# Side-chain edits in a minibinder against ribosomal protein bL21

The site on bacterial large ribosomal subunit protein bL21 posed a mixed chemical problem: its strands and loops placed nonpolar side chains beside charged groups and exposed backbone. A 71-residue helical minibinder had to cover the former while leaving the latter paired or open to water. All structures and binding effects described here came from computation rather than experiment.

Target sequence: MFAIIETGGKQYKVSPDDKVKVGKLGPKEGFEVGHQVVMDKVLAISDDNKVTVGTPYVSGATVKVQVLSNGRTKKIEIFKMKPRKAHRKHGTHRQGFTIIKVDEIVGGSNGA

Starting binder sequence: SNESPAASIRRGLREERRVRRYARAGRVDDALRVLNAFASRFNKMPNGPESDAHFRIMVRMLRAIRAARAQ

Modelled complex:
């Protein structure tokens, strides 16, 4: 059993008890460890050999997760040196992420 | 299955083309049947490049089916 969820404009395959790295959740400092989050943007749920597909989201379906940790990626130079300008560096950009544990997939037992 | 990862991915890509064909024809139930068989195999894949490729295939299949349902 797994679901495909959407958060932060990205899609993730999630199964119960999985640990998944997703784009940063919550406020500036992130949610505290153990905080429960309910994901309601569920694109599909697969259970054995039956898939329930959303339009665009599966109505009434949620994925319950808990926060395991928050972090930021390593520094990424997202802008090359400017060919026409003396400014050689664009500011550094570090993306926040949250590691979640998938506790439960709920409500997506509606037939396709 | 004893398929190589590359063969498994090629099979998934063929299934995606079939889903798109059914979706364009308005045959949503047939597209869902192909998706169900695909997802059953995908559910058992360990994490890695084969699984990553199947994930991307499934997202595209879902988009095709959603587009067909919106028509």
């Amino acid at each position: 059993m797994f679901a495909i969820i959407e958060t932060g404009g990205k899609q993730y395959k999630v199964s119960p008890d999985d640990k998944v790295k997703v784009g940063k959740l919550g406020p500036k400092e992130g949610f505290e460890v153990g905080h429960q989050v309910v994901m309601d943007k569920v694109l599909a749920i697969s259970d054995d050999n039956k898939v329930t597909v959303g339009t665009p989201y599966v109505s009434g379906a949620t994925v319950k997760v808990q926060v395991l940790s928050n972090g930021r990626t390593k520094k990424i130079e997202i802008f090359k040196m400017k060919p026409r300008k003396a400014h050689r560096k664009h500011g550094t950009h570090r993306q926040g992420f949250t590691i979640i544990k998938v506790d439960e997939i709920v409500g997506g037992s509606n037939g396709a | 299955s004893n398929e190589s990862p590359a063969a498994s991915i090629r099979r998934g890509l063929r299934e995606e083309r079939r889903v798109r064909r059914y979706a364009r024809a308005g045959r949503v139930d047939d597209a869902l049947r192909v998706l169900n068989a695909f997802a059953s195999r995908f559910n058992k894949m360990p994490n890695g490049p084969e699984s990553d490729a199947h994930f991307r295939i499934m997202v595209r299949m879902l988009r095709a089916i959603r587009a067909a349902r919106a028509q």

Each variant was made from, and compared with, the reference, meaning the best design up to that point.

## Leucine in place of Phe42

Leucine in place of Phe42, in the binder's second helix, improved predicted binding. Both side chains lay against target Phe2 and Lys13, while binder Ser40 lost contact with target Asn49, and binder Arg66 with target Gly54. The contacts did not explain the gain, although a less bulky residue may have fitted more easily. The edit was carried forward.

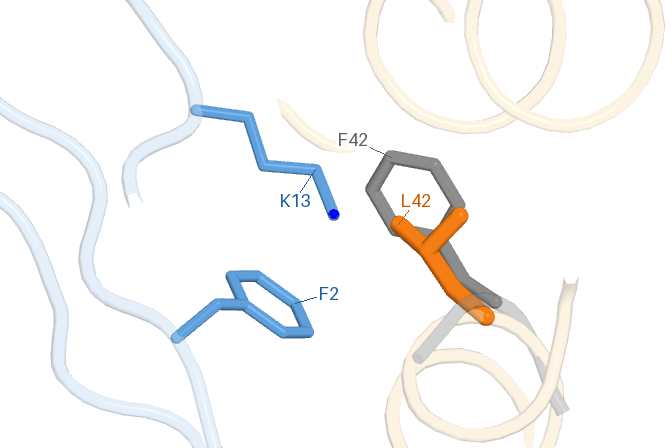
Leucine (orange) in place of Phe42 (gray), with target Phe2 and Lys13 in blue. Throughout, dashed lines are the polar contacts of just the one model drawn; a bond that most other predictions lack is treated as absent in the text.

## Leucine in place of Ala39

Leucine in place of Ala39 was predicted to diminish binding sharply. This second-helix alanine only grazed target Phe2, Ser46 and Val51, and the variant could not be placed reliably on the target. There was probably too little room for a larger side chain, and alanine stayed.

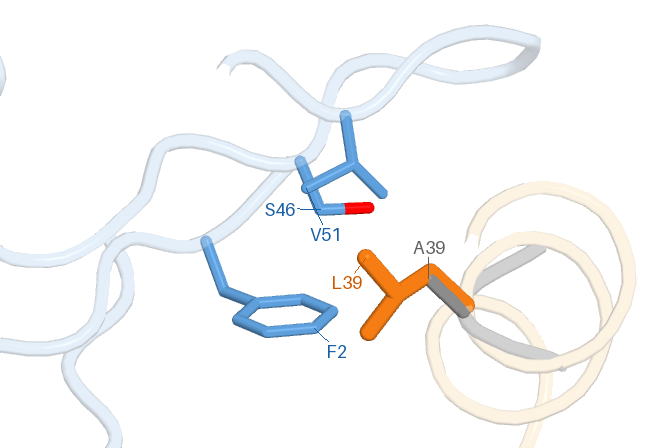
Leucine in place of Ala39, laid onto the earlier design's pose beside target Phe2, Ser46 and Val51.

## Phenylalanine in place of Met58

With phenylalanine in place of Met58, in the third helix, the variant was expected to be a much weaker binder. The ring met target Phe2, Ile4 and Val51, as methionine had, but binder Leu42 lost touch with Phe2. A rigid ring may have disturbed the neighbouring packing, and the edit was dropped.

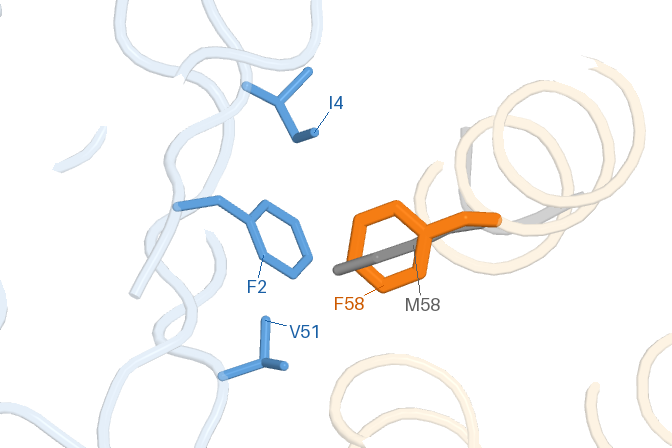
Phenylalanine in place of Met58, with target Phe2, Ile4 and Val51.

## Valine in place of Leu42

Valine in place of Leu42 greatly reduced predicted binding. Leucine had reached target Phe2 and Lys13, whereas valine, apparently too short, only brushed Lys13. Binder Asn43 also lost its hydrogen bond to the target Met1 backbone, and binder Met58 left target Val51, although binder Leu62 gained target Ile4. Leucine was retained.

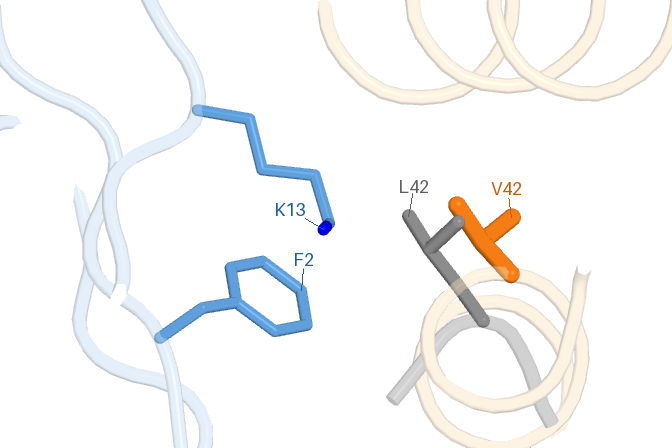
Valine in place of Leu42, with target Phe2 and Lys13.

## Glutamate in place of Asn43

Glutamate in place of Asn43 was predicted to boost binding. This second-helix position kept its hydrogen bond to the target Met1 backbone and its contact with Phe2, and now also rested against Met1. Binder Ser40 again touched target Asn49. The longer, negatively charged side chain may have suited the target's amino terminus. This variant became the reference.

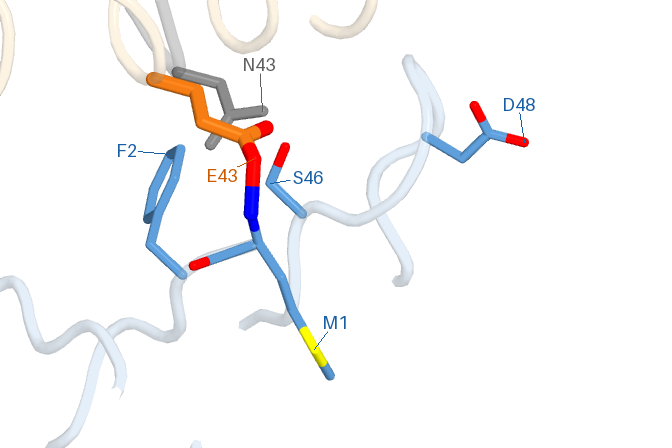
Glutamate in place of Asn43, with target Met1, Phe2, Ser46 and Asp48.

## Tyrosine in place of Met58

The variant with tyrosine in place of Met58 was predicted to bind far worse. Methionine had nestled among target Phe2, Ile4 and Val51, but tyrosine yielded no trustworthy bound arrangement. A bulky ring bearing a hydroxyl was presumably a poor match for this nonpolar patch, so methionine remained.

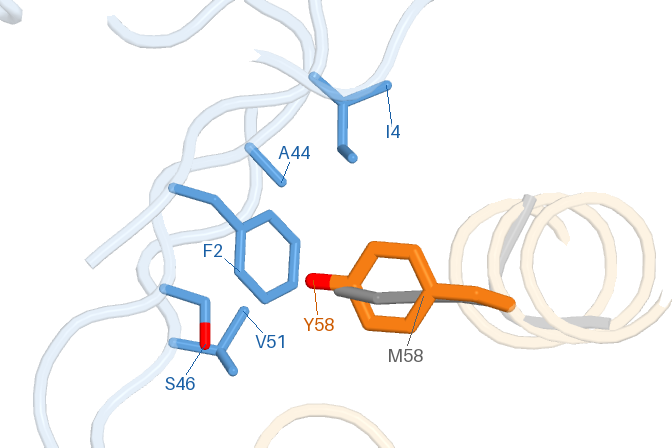
Tyrosine in place of Met58, with target Phe2, Ile4, Ala44, Ser46 and Val51.

## Arginine in place of Ser40

Predicted binding was reduced by arginine in place of Ser40, in the second helix. Serine had both touched target Asn49 and formed a hydrogen bond with it, while arginine kept only the contact. Losing that short polar link was the likely cost, and serine was kept.

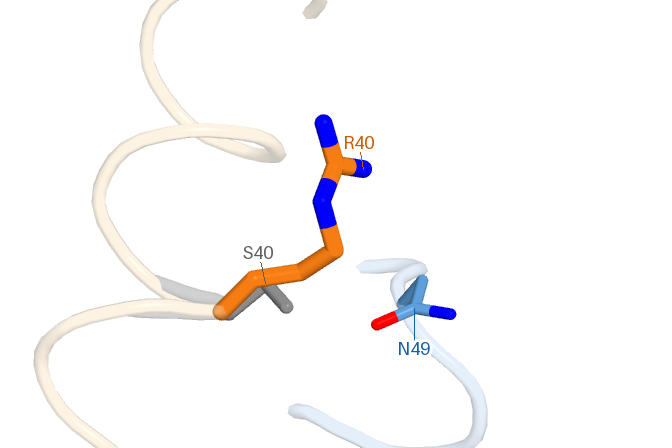
Arginine in place of Ser40, with target Asn49.

## Leucine in place of Met58

Leucine in place of Met58 was expected to give a far weaker binder. It still met target Phe2 and Ile4 but no longer reached Val51, and binder Leu42 lost contact with target Phe2. Together with the two aromatic variants, this suggested that the position needed methionine's long, flexible, unbranched chain. The reference stood.

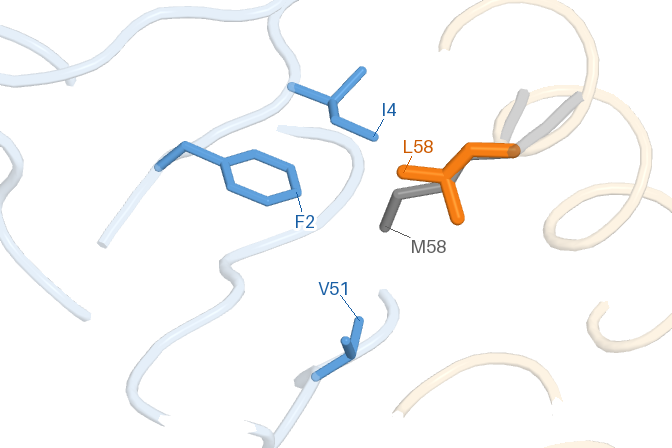
Leucine in place of Met58, with target Phe2, Ile4 and Val51.

## Valine in place of Phe55

With valine in place of Phe55, in the third helix, the design was predicted to bind better. Valine gave up target Tyr12 but kept Ile4, Gln11 and Lys13. The backbones of binder Leu42 and Met45 gained hydrogen bonds to target Lys13, while binder Ser40 lost its packing against target Asn49. Removing the ring may have let Lys13 approach the binder backbone. The edit was carried forward.

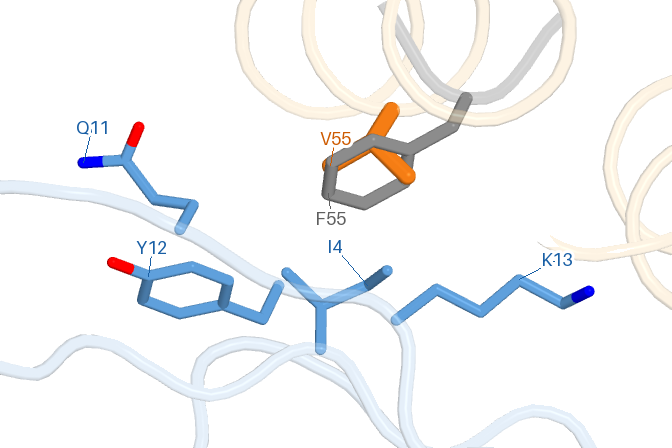
Valine in place of Phe55, with target Ile4, Gln11, Tyr12 and Lys13.

## Leucine in place of Tyr22

Leucine in place of Tyr22 left predicted binding essentially unchanged. Neither residue at this first-helix position made lasting contact with the target, which probably explained the indifference. The edit was not adopted.

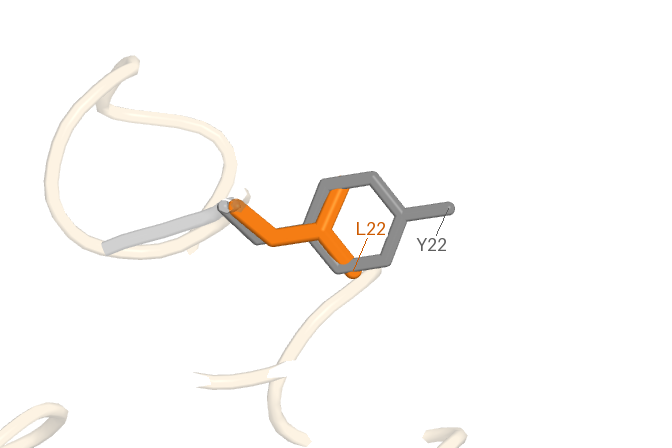
Leucine in place of Tyr22, with no target residue near enough to be drawn.

## Phenylalanine in place of Leu35

Phenylalanine in place of Leu35, in the second helix, was predicted to diminish binding greatly. The ring added target Val53 to leucine's contact with Val51, and binder Asn47 gained a hydrogen bond to target Lys13. However, target Val51 lost both its backbone hydrogen bond with binder Asn36 and its contact with binder Met58. The ring may have wedged these partners apart, and leucine stayed.

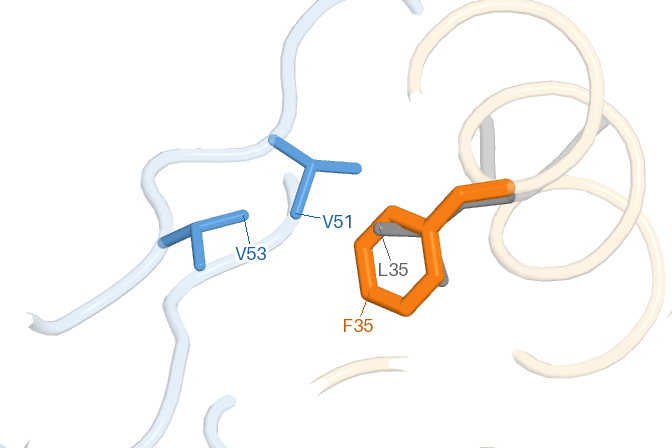
Phenylalanine in place of Leu35, with target Val51 and Val53.

## Phenylalanine in place of Ala39

Predicted binding was strongly reduced with phenylalanine in place of Ala39. Alanine had rested against target Phe2, and the ring also reached Ala44, Ser46 and Val51. In exchange, target Val51 lost its contact with binder Leu35 and its hydrogen bond with binder Asn36, while binder Glu43 no longer lay against target Met1. As with leucine here, bulk seemed to keep the helix from seating. The edit was dropped.

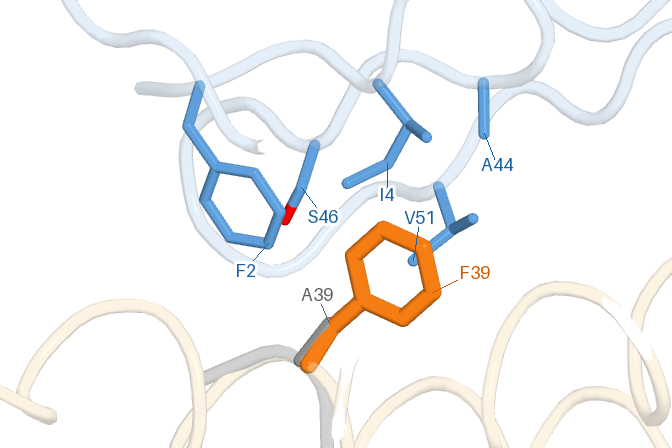
Phenylalanine in place of Ala39, with target Phe2, Ile4, Ala44, Ser46 and Val51.

## Glutamine in place of Asn36

The variant with glutamine in place of Asn36 was predicted to bind about as well as the reference. This second-helix residue still touched target Lys50 but traded its hydrogen bond to the Val51 backbone for packing against that residue. Binder Met58 lost contact with target Val51. The changes may have offset one another, and asparagine was retained.

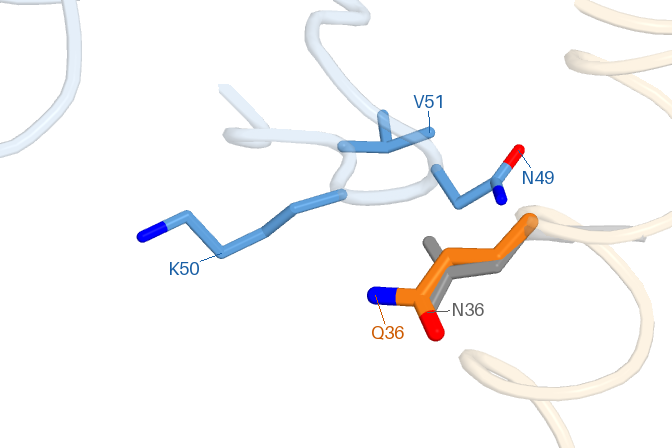
Glutamine in place of Asn36, with target Asn49, Lys50 and Val51.

## Glutamine in place of Leu42

Glutamine in place of Leu42 made little difference to predicted binding. It kept the contact with target Phe2 and the backbone hydrogen bond to Lys13, though no longer lying against that lysine. Binder Ser40 lost its hydrogen bond to target Asn49, and binder Glu43 and Val55 lost packing with target Met1 and Ile4, respectively. Set beside valine, this suggested that reaching Phe2 mattered more than being nonpolar. Leucine stayed.

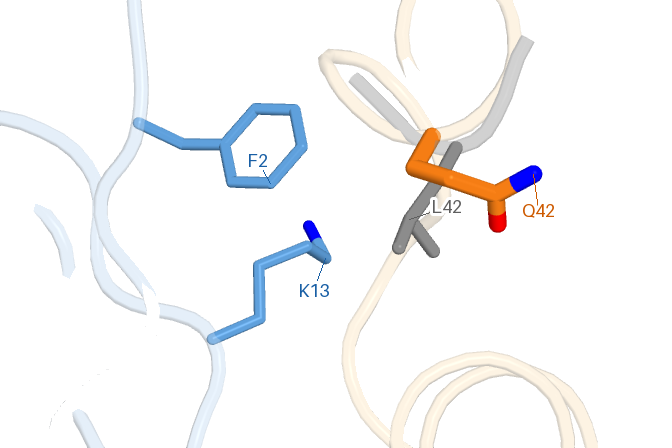
Glutamine in place of Leu42, with target Phe2 and Lys13.

## Glutamine in place of Asn47

With glutamine in place of Asn47, in a binder loop, predicted binding was effectively unchanged. The hydrogen bond to target Asp18 persisted, and another formed to the Lys13 backbone. The backbone of binder Glu43 also bonded to target Lys13. These extra bonds may merely have replaced bonds to water, and the edit was not kept.

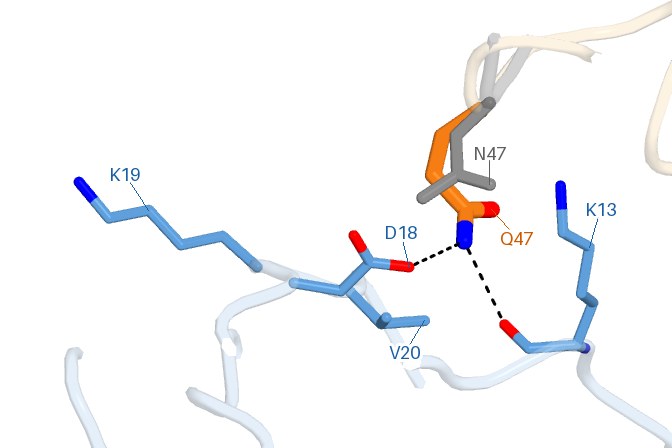
Glutamine in place of Asn47, with target Lys13, Asp18, Lys19 and Val20.

## Methionine in place of Leu35

Methionine in place of Leu35 was expected to give a binder of similar strength. Both residues lay against target Val51, and binder Ile65 gained contact with target Val53. Unlike phenylalanine, the flexible chain apparently fitted without displacing its neighbours. The reference was retained.

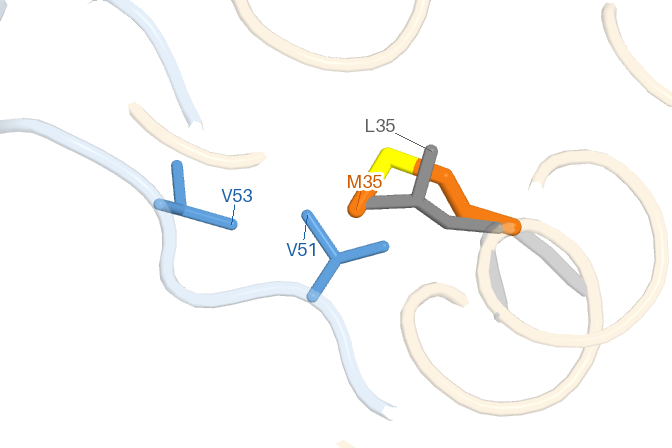
Methionine in place of Leu35, with target Val51 and Val53.

## The design with Leu42, Glu43 and Val55

The best design carried leucine in place of Phe42, glutamate in place of Asn43 and valine in place of Phe55. It was predicted to bind far better than the starting design, and its interface was modelled with confidence.

Final binder sequence: SNESPAASIRRGLREERRVRRYARAGRVDDALRVLNAFASRLEKMPNGPESDAHVRIMVRMLRAIRAARAQ

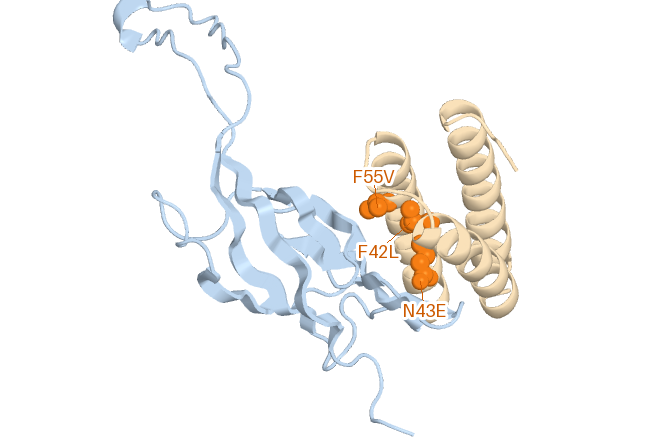
The whole final complex, with the target pale blue, the binder pale orange and the side chains that differ from the start as orange spheres.

## What the target wanted from a binder

The predictions favored moderately sized side chains over the target's nonpolar Phe2, Ile4 and Val51. In the binder, that meant flexible methionine at 58, small alanine at 39, leucine or methionine at 35, and valine rather than phenylalanine at 55. Position 42 did best with leucine or glutamine, both long enough to reach target Phe2.

Around this core, they favored glutamate at binder position 43 beside target Met1, and serine at 40 for hydrogen bonding to target Asn49. Either asparagine or glutamine served at binder positions 36 and 47. The choices to avoid were rings at 35 and 58, leucine at 58, bulk at 39, valine at 42 and arginine at 40.